# Interface mutations in a minibinder against Lactobacillus dihydrofolate reductase

The starting design was a 78-residue minibinder that laid two helices against its target, dihydrofolate reductase from Lactobacillus. All structures and effects reported here were computed rather than measured.

Target sequence: MIRFIWAEDEDGCIGYRGALPWHLPADLKHFKELTSNHIIVMGRKTFDSFPGLLPKRKHIILSTNPILQRRYQDNSRVKVFSQIKQLKNWIEDHTEETIDIIGGAEVFKEFKDDVDVLEKTKIHHIFKCDTWMPELKYEDFKLVNSESHRPDENNKFDYDFLEYKRI

Starting binder sequence: MKKLEKLSNELGELGYEASEKAYDRGEEKFIKLIFKIHYLVYFFYMEFVGEDQPESALKQIEKDLRELIAEAKKILAQ

This is the structural model for those sequences.
């Protein structure tokens, strides 16, 4: 099963200067709960934005960088693919696993026709932005869950947790 | 843990301010600050919130949060 896990603003913004342009602790907790004990798939830029390996997760990194491949070649929690076809073939051999694609924009684009479940956080604000979520064919999906949240002491924006399943 | 979450939240708000100044001014110091803040806030939520940690680690993350808050305020005042 392939899932997209991401947060976006009202304009579909997913990043600014290699980081999230918002501070939304509830979304960090949601991401941790969704992805724990799963395989997470990401591009090099997304991987570089983390301080290190996320606990309780197997990391799949799409990168042509040979230094990255060598650095993690002996780490059982990390697998590096240099080609999208190799990664797609590997995923096809692991259909019983939950595979969470977490970005960035180019990796989402590569899997937009293969994804089964969309786990979207929609933040009801417009942020400064240089990276957007690729266009998805939402007509191919059914909204199956929606949780609306108002701002609180720690979370300064309105946001929804939305789950879509491919029809 | 409530104290640490308050510090992390204060730091995250400074990160939001840094993001706006980076957009307006394009200065490298704000971009670098955004990355430092993102790293530490993310590290805190992933490694500490809902996880068992020894008291020494809790004291260290508090120190790191307070130091980066002070650094962020200095940079943002420039």
């Amino acid at each position: 099963m392939i899932r997209f896990i991401w947060a976006e603003d009202e304009d579909g913004c997913i990043g600014y200067r290699g980081a999230l342009p918002w501070h939304l602790p509830a979304d960090l907790k949601h991401f941790k709960e969704l992805t724990s004990n799963h395989i997470i798939v990401m591009g090099r830029k997304t991987f570089d934005s983390f301080p290190g390996l996320l606990p309780k997760r197997k990391h799949i990194i799409l990168s042509t960088n040979p230094i990255l491949q060598r650095r993690y070649q002996d780490n059982s929690r990390v697998k590096v693919f240099s080609q999208i076809k190799q990664l797609k073939n590997w995923i096809e051999d692991h259909t019983e696993e939950t595979i969470d694609i977490i970005g960035g924009a180019e990796v989402f684009k590569e899997f937009k026709d293969d994804v089964d479940v969309l786990e979207k956080t929609k933040i009801h604000h417009i942020f400064k932005c240089d990276t957007w979520m690729p266009e998805l064919k939402y007509e191919d999906f059914k909204l199956v869950n929606s949780e609306s949240h108002r701002p609180d002491e720690n979370n300064k924006f309105d946001y929804d947790f939305l789950e879509y399943k491919r029809i | 843990m409530k104290k640490l979450e308050k510090l992390s939240n204060e730091l995250g708000e400074l990160g939001y301010e840094a993001s706006e100044k980076a957009y307006d001014r394009g200065e490298e110091k704000f971009i670098k600050l955004i990355f430092k803040i993102h790293y530490l806030v993310y590290f805190f939520y992933m490694e500490f919130v809902g996880e068992d940690q020894p008291e020494s680690a809790l004291k260290q993350i508090e120190k790191d949060l307070r130091e980066l808050i002070a650094e962020a305020k200095k940079i943002l005042a420039q």

Helix 1 of the binder ran from a salt bridge between E5 and target K29, past target H23 and F157, to a contact between Y23 and target Y16 and K128. Helix 2 set Y39, Y42, F43, Y45 and M46 against a largely hydrophobic target surface that included L28, F50, P51 and L54. At the end of this helix, the binder backbone formed hydrogen bonds with target K32.

Each design was compared with its parent sequence, the best sequence up to that point. All mutations were in the binder.

## The target H23 loop and the two ends of the helix 2 face

N9R replaced a helix 1 asparagine that hydrogen-bonded to target H23 and rested against target N154. With this mutation, binding was expected to decrease relative to the parent sequence, which was retained. The complex could not be modelled with confidence, so the contacts of the arginine were unknown. A short, neutral amide may have suited this polar site better than a long, charged side chain.

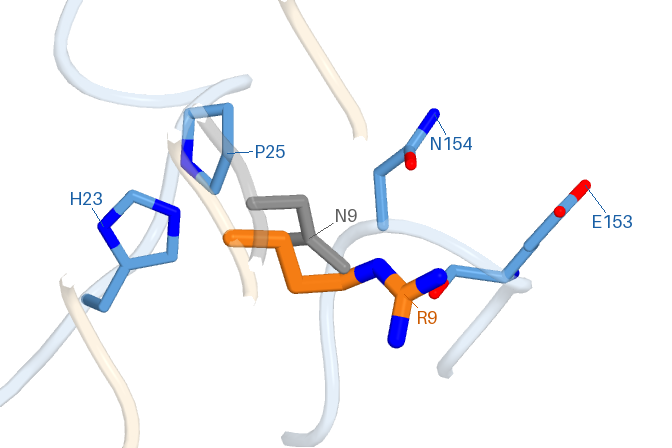
N9R is shown with the old side chain in gray, the new one in orange, and target H23, P25, E153 and N154 in blue. In every panel, a dashed line is a polar contact in that particular model; the discussion ignores those that don't recur across predictions.

F43W enlarged a helix 2 ring that lay against target P51. The predicted outcome was no appreciable change, and the mutation was not kept. Tryptophan met the same proline and gained no other partner, suggesting that phenylalanine already covered the available surface.

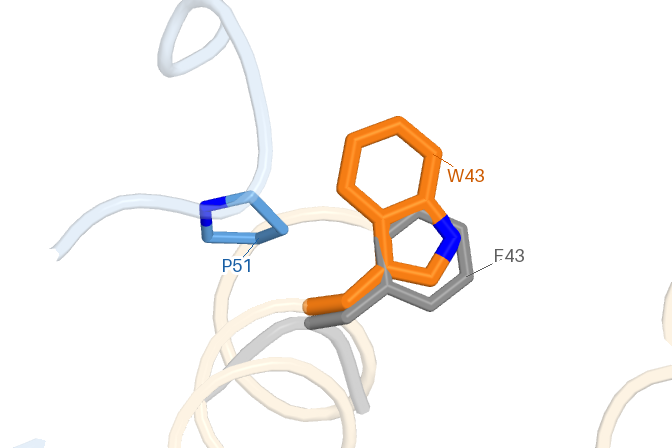
F43W is shown beside target P51.

Y42N/E51Y changed a helix 2 tyrosine that contacted target L28, F50 and P51, along with a loop glutamate that formed salt bridges with target K32 and K56. The modelled grip on the target was greatly loosened, and the pair was dropped. No reliable binding pose emerged. Placing a small polar group on a hydrophobic patch and removing the salt bridges could both have been costly, but their effects were not separable.

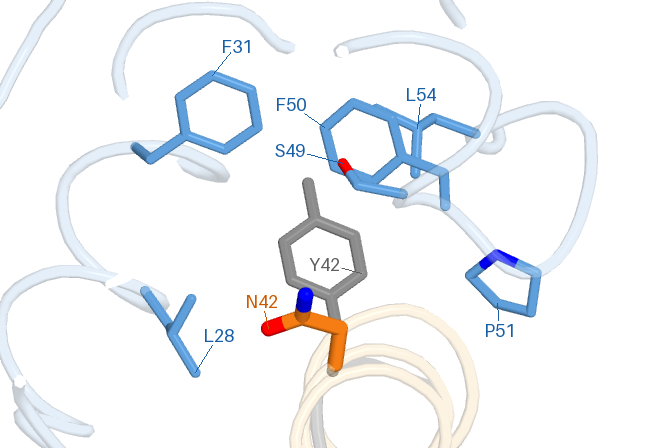
Y42N is shown with target L28, F31, S49, F50, P51 and L54.

G12Q/Y45F added a side chain at a helix 1 glycine that grazed target H23, and removed the hydroxyl from a helix 2 tyrosine lying on target P25, L28 and K29. Together the mutations pushed predicted binding sharply downward, and neither was kept. The placement of the binder became uncertain. Glutamine may have crowded target H23, although a role for the lost hydroxyl could not be excluded.

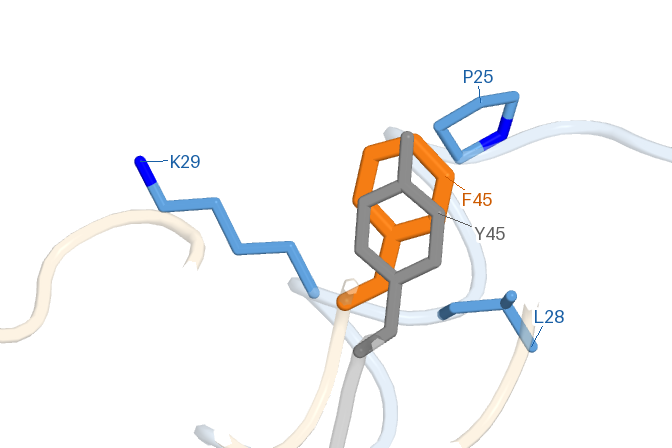
Y45F is shown with target P25, L28 and K29.

E28D shortened an acidic residue early in helix 2 that had no persistent contact with the target. Binding was expected to stay level, and the parent sequence stood. Aspartate also found no partner, consistent with a peripheral position. The backbone hydrogen bond between binder Y45 and target K32 disappeared without evident cost.

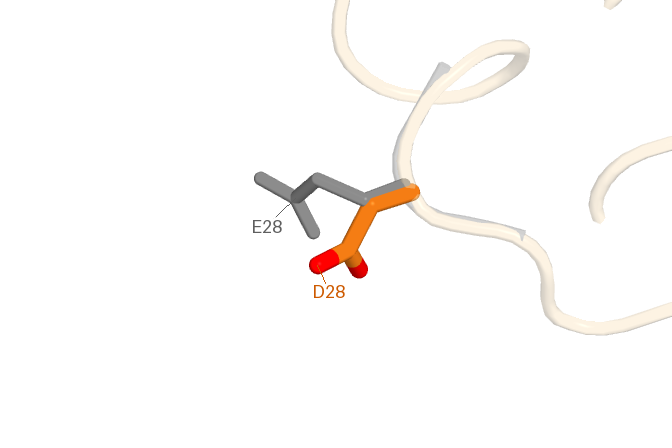
E28D is shown with no target residue close enough to be drawn.

## The target F50 and P51 patch and its surroundings

Y42M exchanged the tyrosine on target L28, F50 and P51 for a flexible, nonpolar side chain. The predicted outcome was a gain in binding, and this design became the parent sequence. Methionine touched the same three target residues, so a change of partners did not explain the gain. It may have adapted to the patch more readily than a rigid ring bearing a polar hydroxyl.

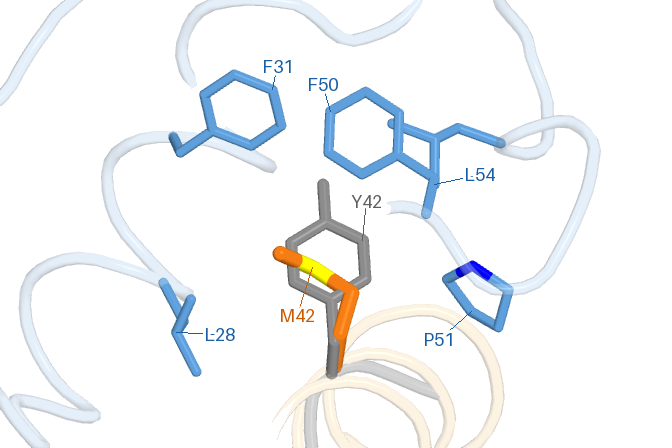
Y42M is shown with target L28, F31, F50, P51 and L54.

K36R/M42I altered a helix 2 lysine that made no lasting target contact and the methionine now lying on target L28, F50 and P51. The computed grip remained much as it was, and the pair was not adopted. R36 stayed off the interface. I42 kept target F50 and P51 but no longer reached L28, while binder H38 lost its packing and hydrogen bond with target S49. Position 42 therefore appeared to tolerate a second nonpolar, nonaromatic shape.

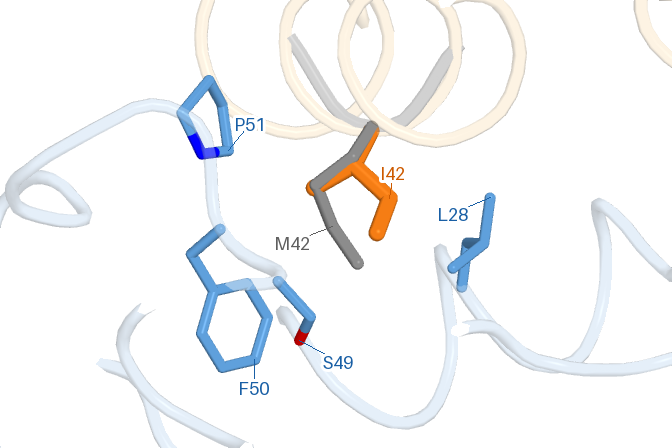
M42I is shown with target L28, S49, F50 and P51.

E13S/E51Y removed two acidic side chains, one on helix 1 that brushed target H23 and K156, and one in the loop that paired with target K32. The combination moved predicted binding downward and was discarded. S13 had no stable partner, and Y51 lay against target K32 without a complementary charge. Binder Y23 also lost its packing against target Y16, and the hydrogen bonds from H38 to target S49 and from the M46 backbone to target K32 were absent. Both designs containing E51Y had fared worse, which suggested a useful salt bridge, although neither tested that mutation alone.

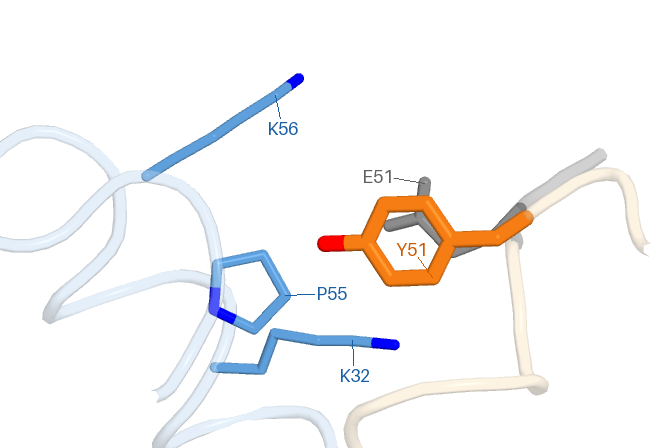
E51Y is shown with target K32, P55 and K56.

F35Y/E47G changed two helix 2 residues, a phenylalanine in light contact with target R17, G18 and D48 and a glutamate resting on target P55. Binding was expected to match that of the parent sequence, which was kept. Y35 skimmed target R17 and G18, and G47 retained only a faint contact with target P55. Elsewhere, I34 reached target R17 and the M46 backbone hydrogen-bonded to target R57, whereas M42 lost target L28 and P51 and H38 lost its hydrogen bond to target S49. These shifts may have offset one another.

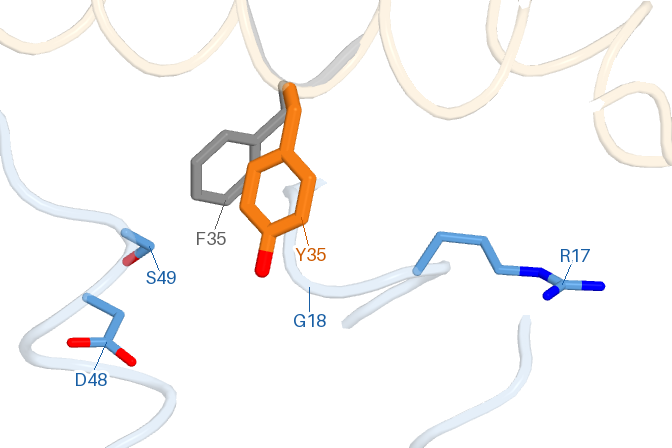
F35Y is shown with target R17, G18, D48 and S49.

## The target surfaces around F157 and L54

Y16M replaced the binder tyrosine on helix 1 that lay against target F127 and F157. The predicted outcome was a large gain, and the mutation joined Y42M in the parent sequence. Methionine kept target F157 and engaged target W22 and H23 in place of F127. Its slender, flexible side chain probably settled among these rings in a way that tyrosine could not, and sulfur generally interacts favorably with aromatic groups.

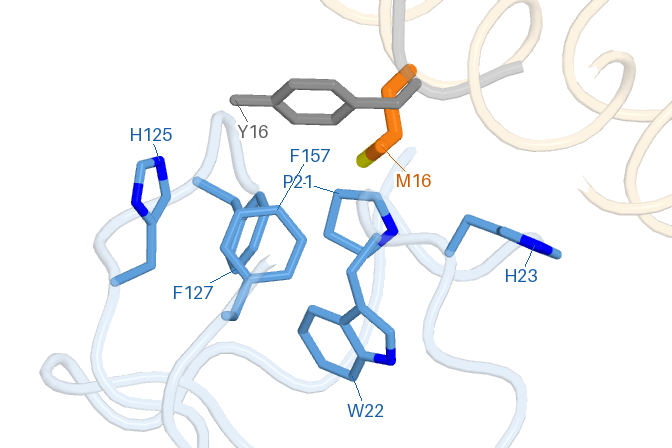
Binder Y16M is shown with target P21, W22, H23, H125, F127 and F157.

Y39K/M46E introduced two charges into helix 2. Y39 had rested on target F50 and P51, while M46 had contacted target L28, F31, K32 and L54 and hydrogen-bonded through its backbone to K32. The modelled grip was tightened, and both mutations were carried forward.

K39 lay along target S49, F50 and P51 and hydrogen-bonded to the backbone of target D48. E46 kept the interactions with target K32 and L54 and added a salt bridge to target R57. Nearby, M42 gained target F31 and L54 and F35 gained target A19, while I34 lost target Y16 and H38 lost target A19 and L20. Both new residues seemed to use their hydrocarbon segments for packing and their charged tips for polar partners at the rim of the patch, but this design did not apportion the gain between them.

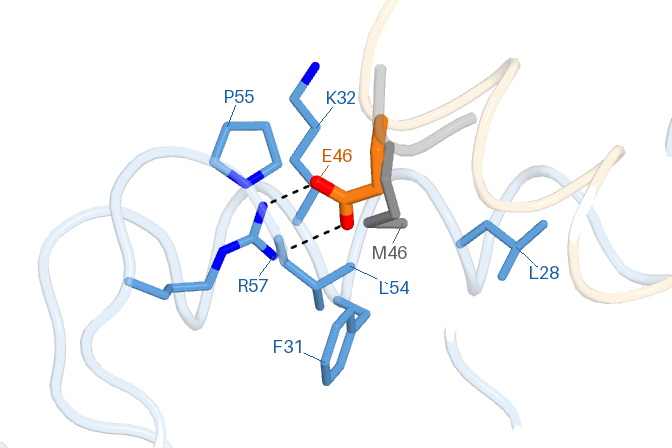
M46E is shown with target L28, F31, K32, L54, P55 and R57.

E46Y put an aromatic ring in place of the glutamate that contacted target K32 and L54 and paired with target R57. This drove predicted binding down, so glutamate was retained. Tyrosine touched target F31, K32 and L54 and preserved the backbone hydrogen bond, but the salt bridge was gone. Binder H38 recovered contacts with target A19, L20 and the S49 backbone, while F35 lost target A19 and M42 lost target F31. The result suggested that pairing with target R57 was worth more at this position than added hydrophobic bulk.

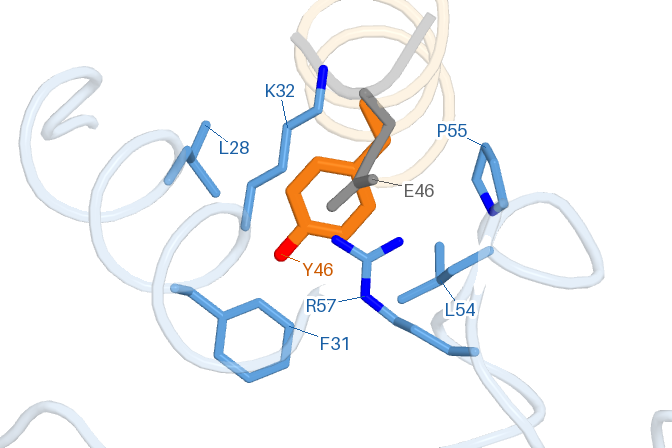
E46Y is shown with target L28, F31, K32, L54, P55 and R57.

## The edges near target Y16, R17 and K29

Y23F removed the hydroxyl from a helix 1 tyrosine that leaned on target Y16 and K128 and shared a backbone hydrogen bond with target Y16. Binding was expected to remain level, and the mutation was not adopted. Phenylalanine preserved both packing contacts without the hydrogen bond, implying that the bond contributed little.

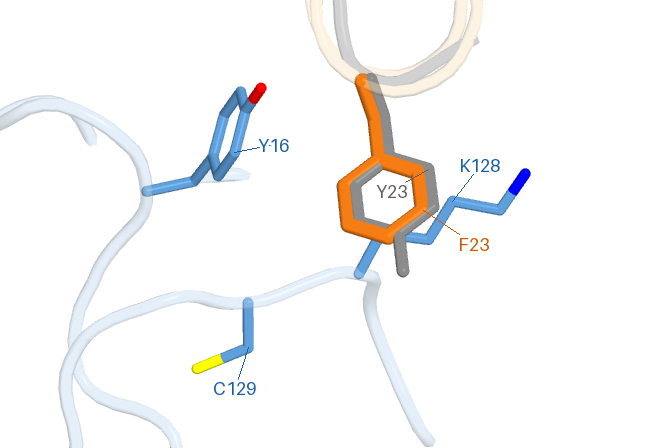
Y23F is shown with target Y16, K128 and C129.

Y23H placed a smaller, more polar ring at the same site against target Y16 and K128. The computed outcome was neither a gain nor a loss, and tyrosine remained in the parent sequence. Histidine likewise kept both neighbors and lost the hydrogen bond. Any of the three rings appeared adequate here, although no nonaromatic residue was tested.

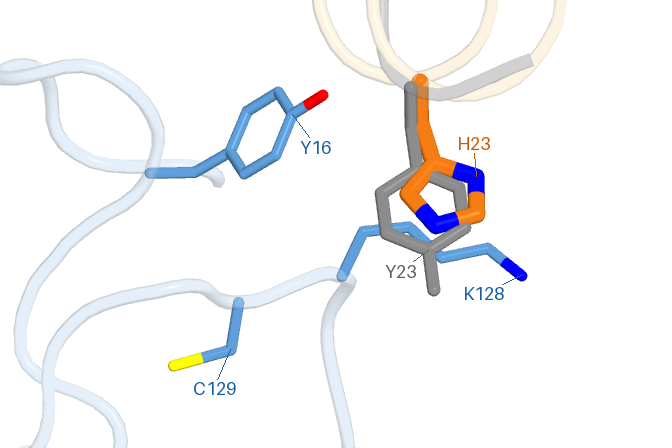
Y23H is shown with target Y16, K128 and C129.

E5H/Y23F changed both ends of helix 1, where E5 formed a salt bridge with target K29 and Y23 met target Y16 and K128. The predicted grip was essentially unchanged, and the pair was not kept. H5 made no consistent target contact, and F23 behaved as it had alone. The salt bridge thus seemed dispensable, as ion pairs exposed to water often are.

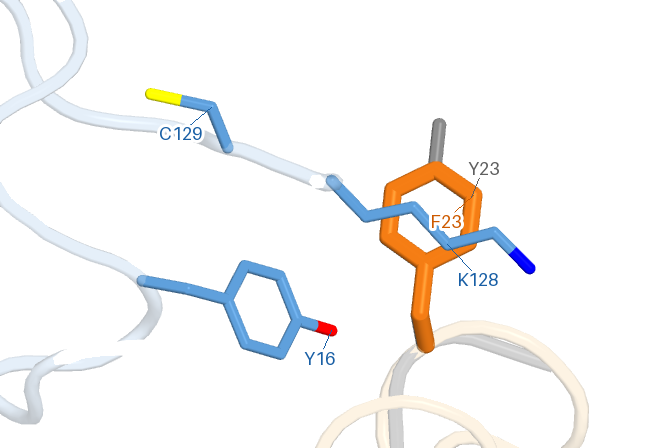
Y23F from the E5H/Y23F design is shown with target Y16, K128 and C129.

E28V replaced the glutamate early in helix 2, which in the current parent sequence formed a salt bridge with target R17. It moved predicted binding in neither direction and was not retained. Valine did not engage the target, and binder F35 lost its contact with target A19. This peripheral ion pair also appeared to add little.

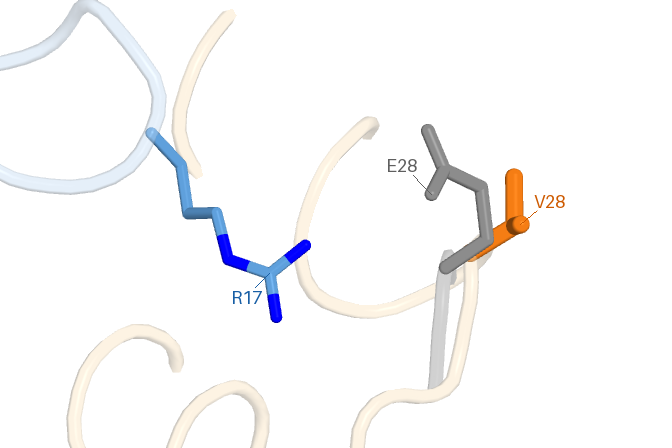
E28V is shown beside target R17.

Y45V substituted a small, branched side chain for the helix 2 tyrosine spanning target P25, L28 and K29. Binding was expected to stay about the same, leaving the parent sequence in place. Valine kept target L28 and K29 and the backbone hydrogen bond to target K32, but did not reach target P25, and binder E47 lost target P55. A modest hydrophobic group was apparently sufficient. This tolerance made G12Q the likelier cause of the earlier loss with G12Q/Y45F, although the parent sequences differed.

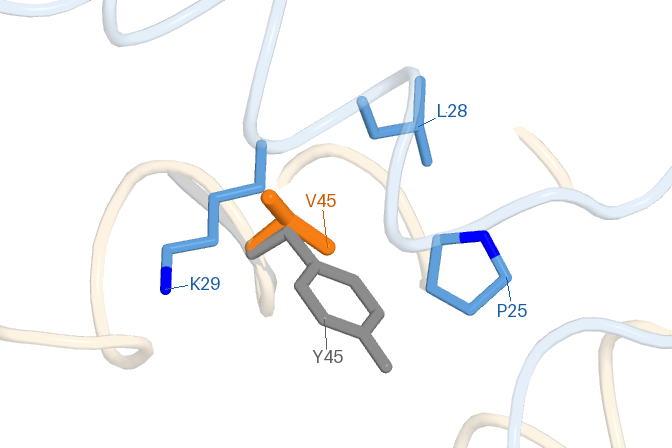
Y45V is shown with target P25, L28 and K29.

## The interface as a whole

The best design overall was Y16M/Y39K/Y42M/M46E. It was predicted to bind far better than the starting design, and its interface was modelled with confidence.

Final binder sequence: MKKLEKLSNELGELGMEASEKAYDRGEEKFIKLIFKIHKLVMFFYEEFVGEDQPESALKQIEKDLRELIAEAKKILAQ

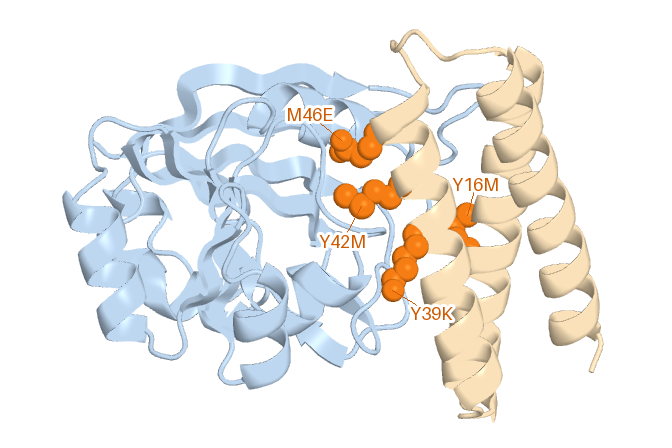
The final complex is shown with the target in pale blue, the binder in pale orange, and the side chains of Y16M/Y39K/Y42M/M46E as orange spheres.

The predictions favored nonpolar, nonaromatic side chains at two binder positions. Methionine at 16, against target W22, H23 and F157, gave the largest gain. Methionine at 42 covered target F31, F50, P51 and L54, and isoleucine was tolerated there in a double mutant. Around this second patch, the predictions favored long, charged residues, introduced together: lysine at 39 toward the backbone of target D48, and glutamate at 46 toward target R57. They also supported keeping asparagine at 9 beside target H23 and N154 and, less directly, glycine at 12 and the glutamate at 51 that paired with target K32.

The predictions argued against tyrosine at binder positions 16, 42 and 46, and against arginine at 9. Glutamine at 12, serine at 13, asparagine at 42 and tyrosine at 51 were suspect, but appeared only in double mutants. Positions 5, 23, 28, 35, 36, 43, 45 and 47 accepted the substitutions tested with little change in predicted binding.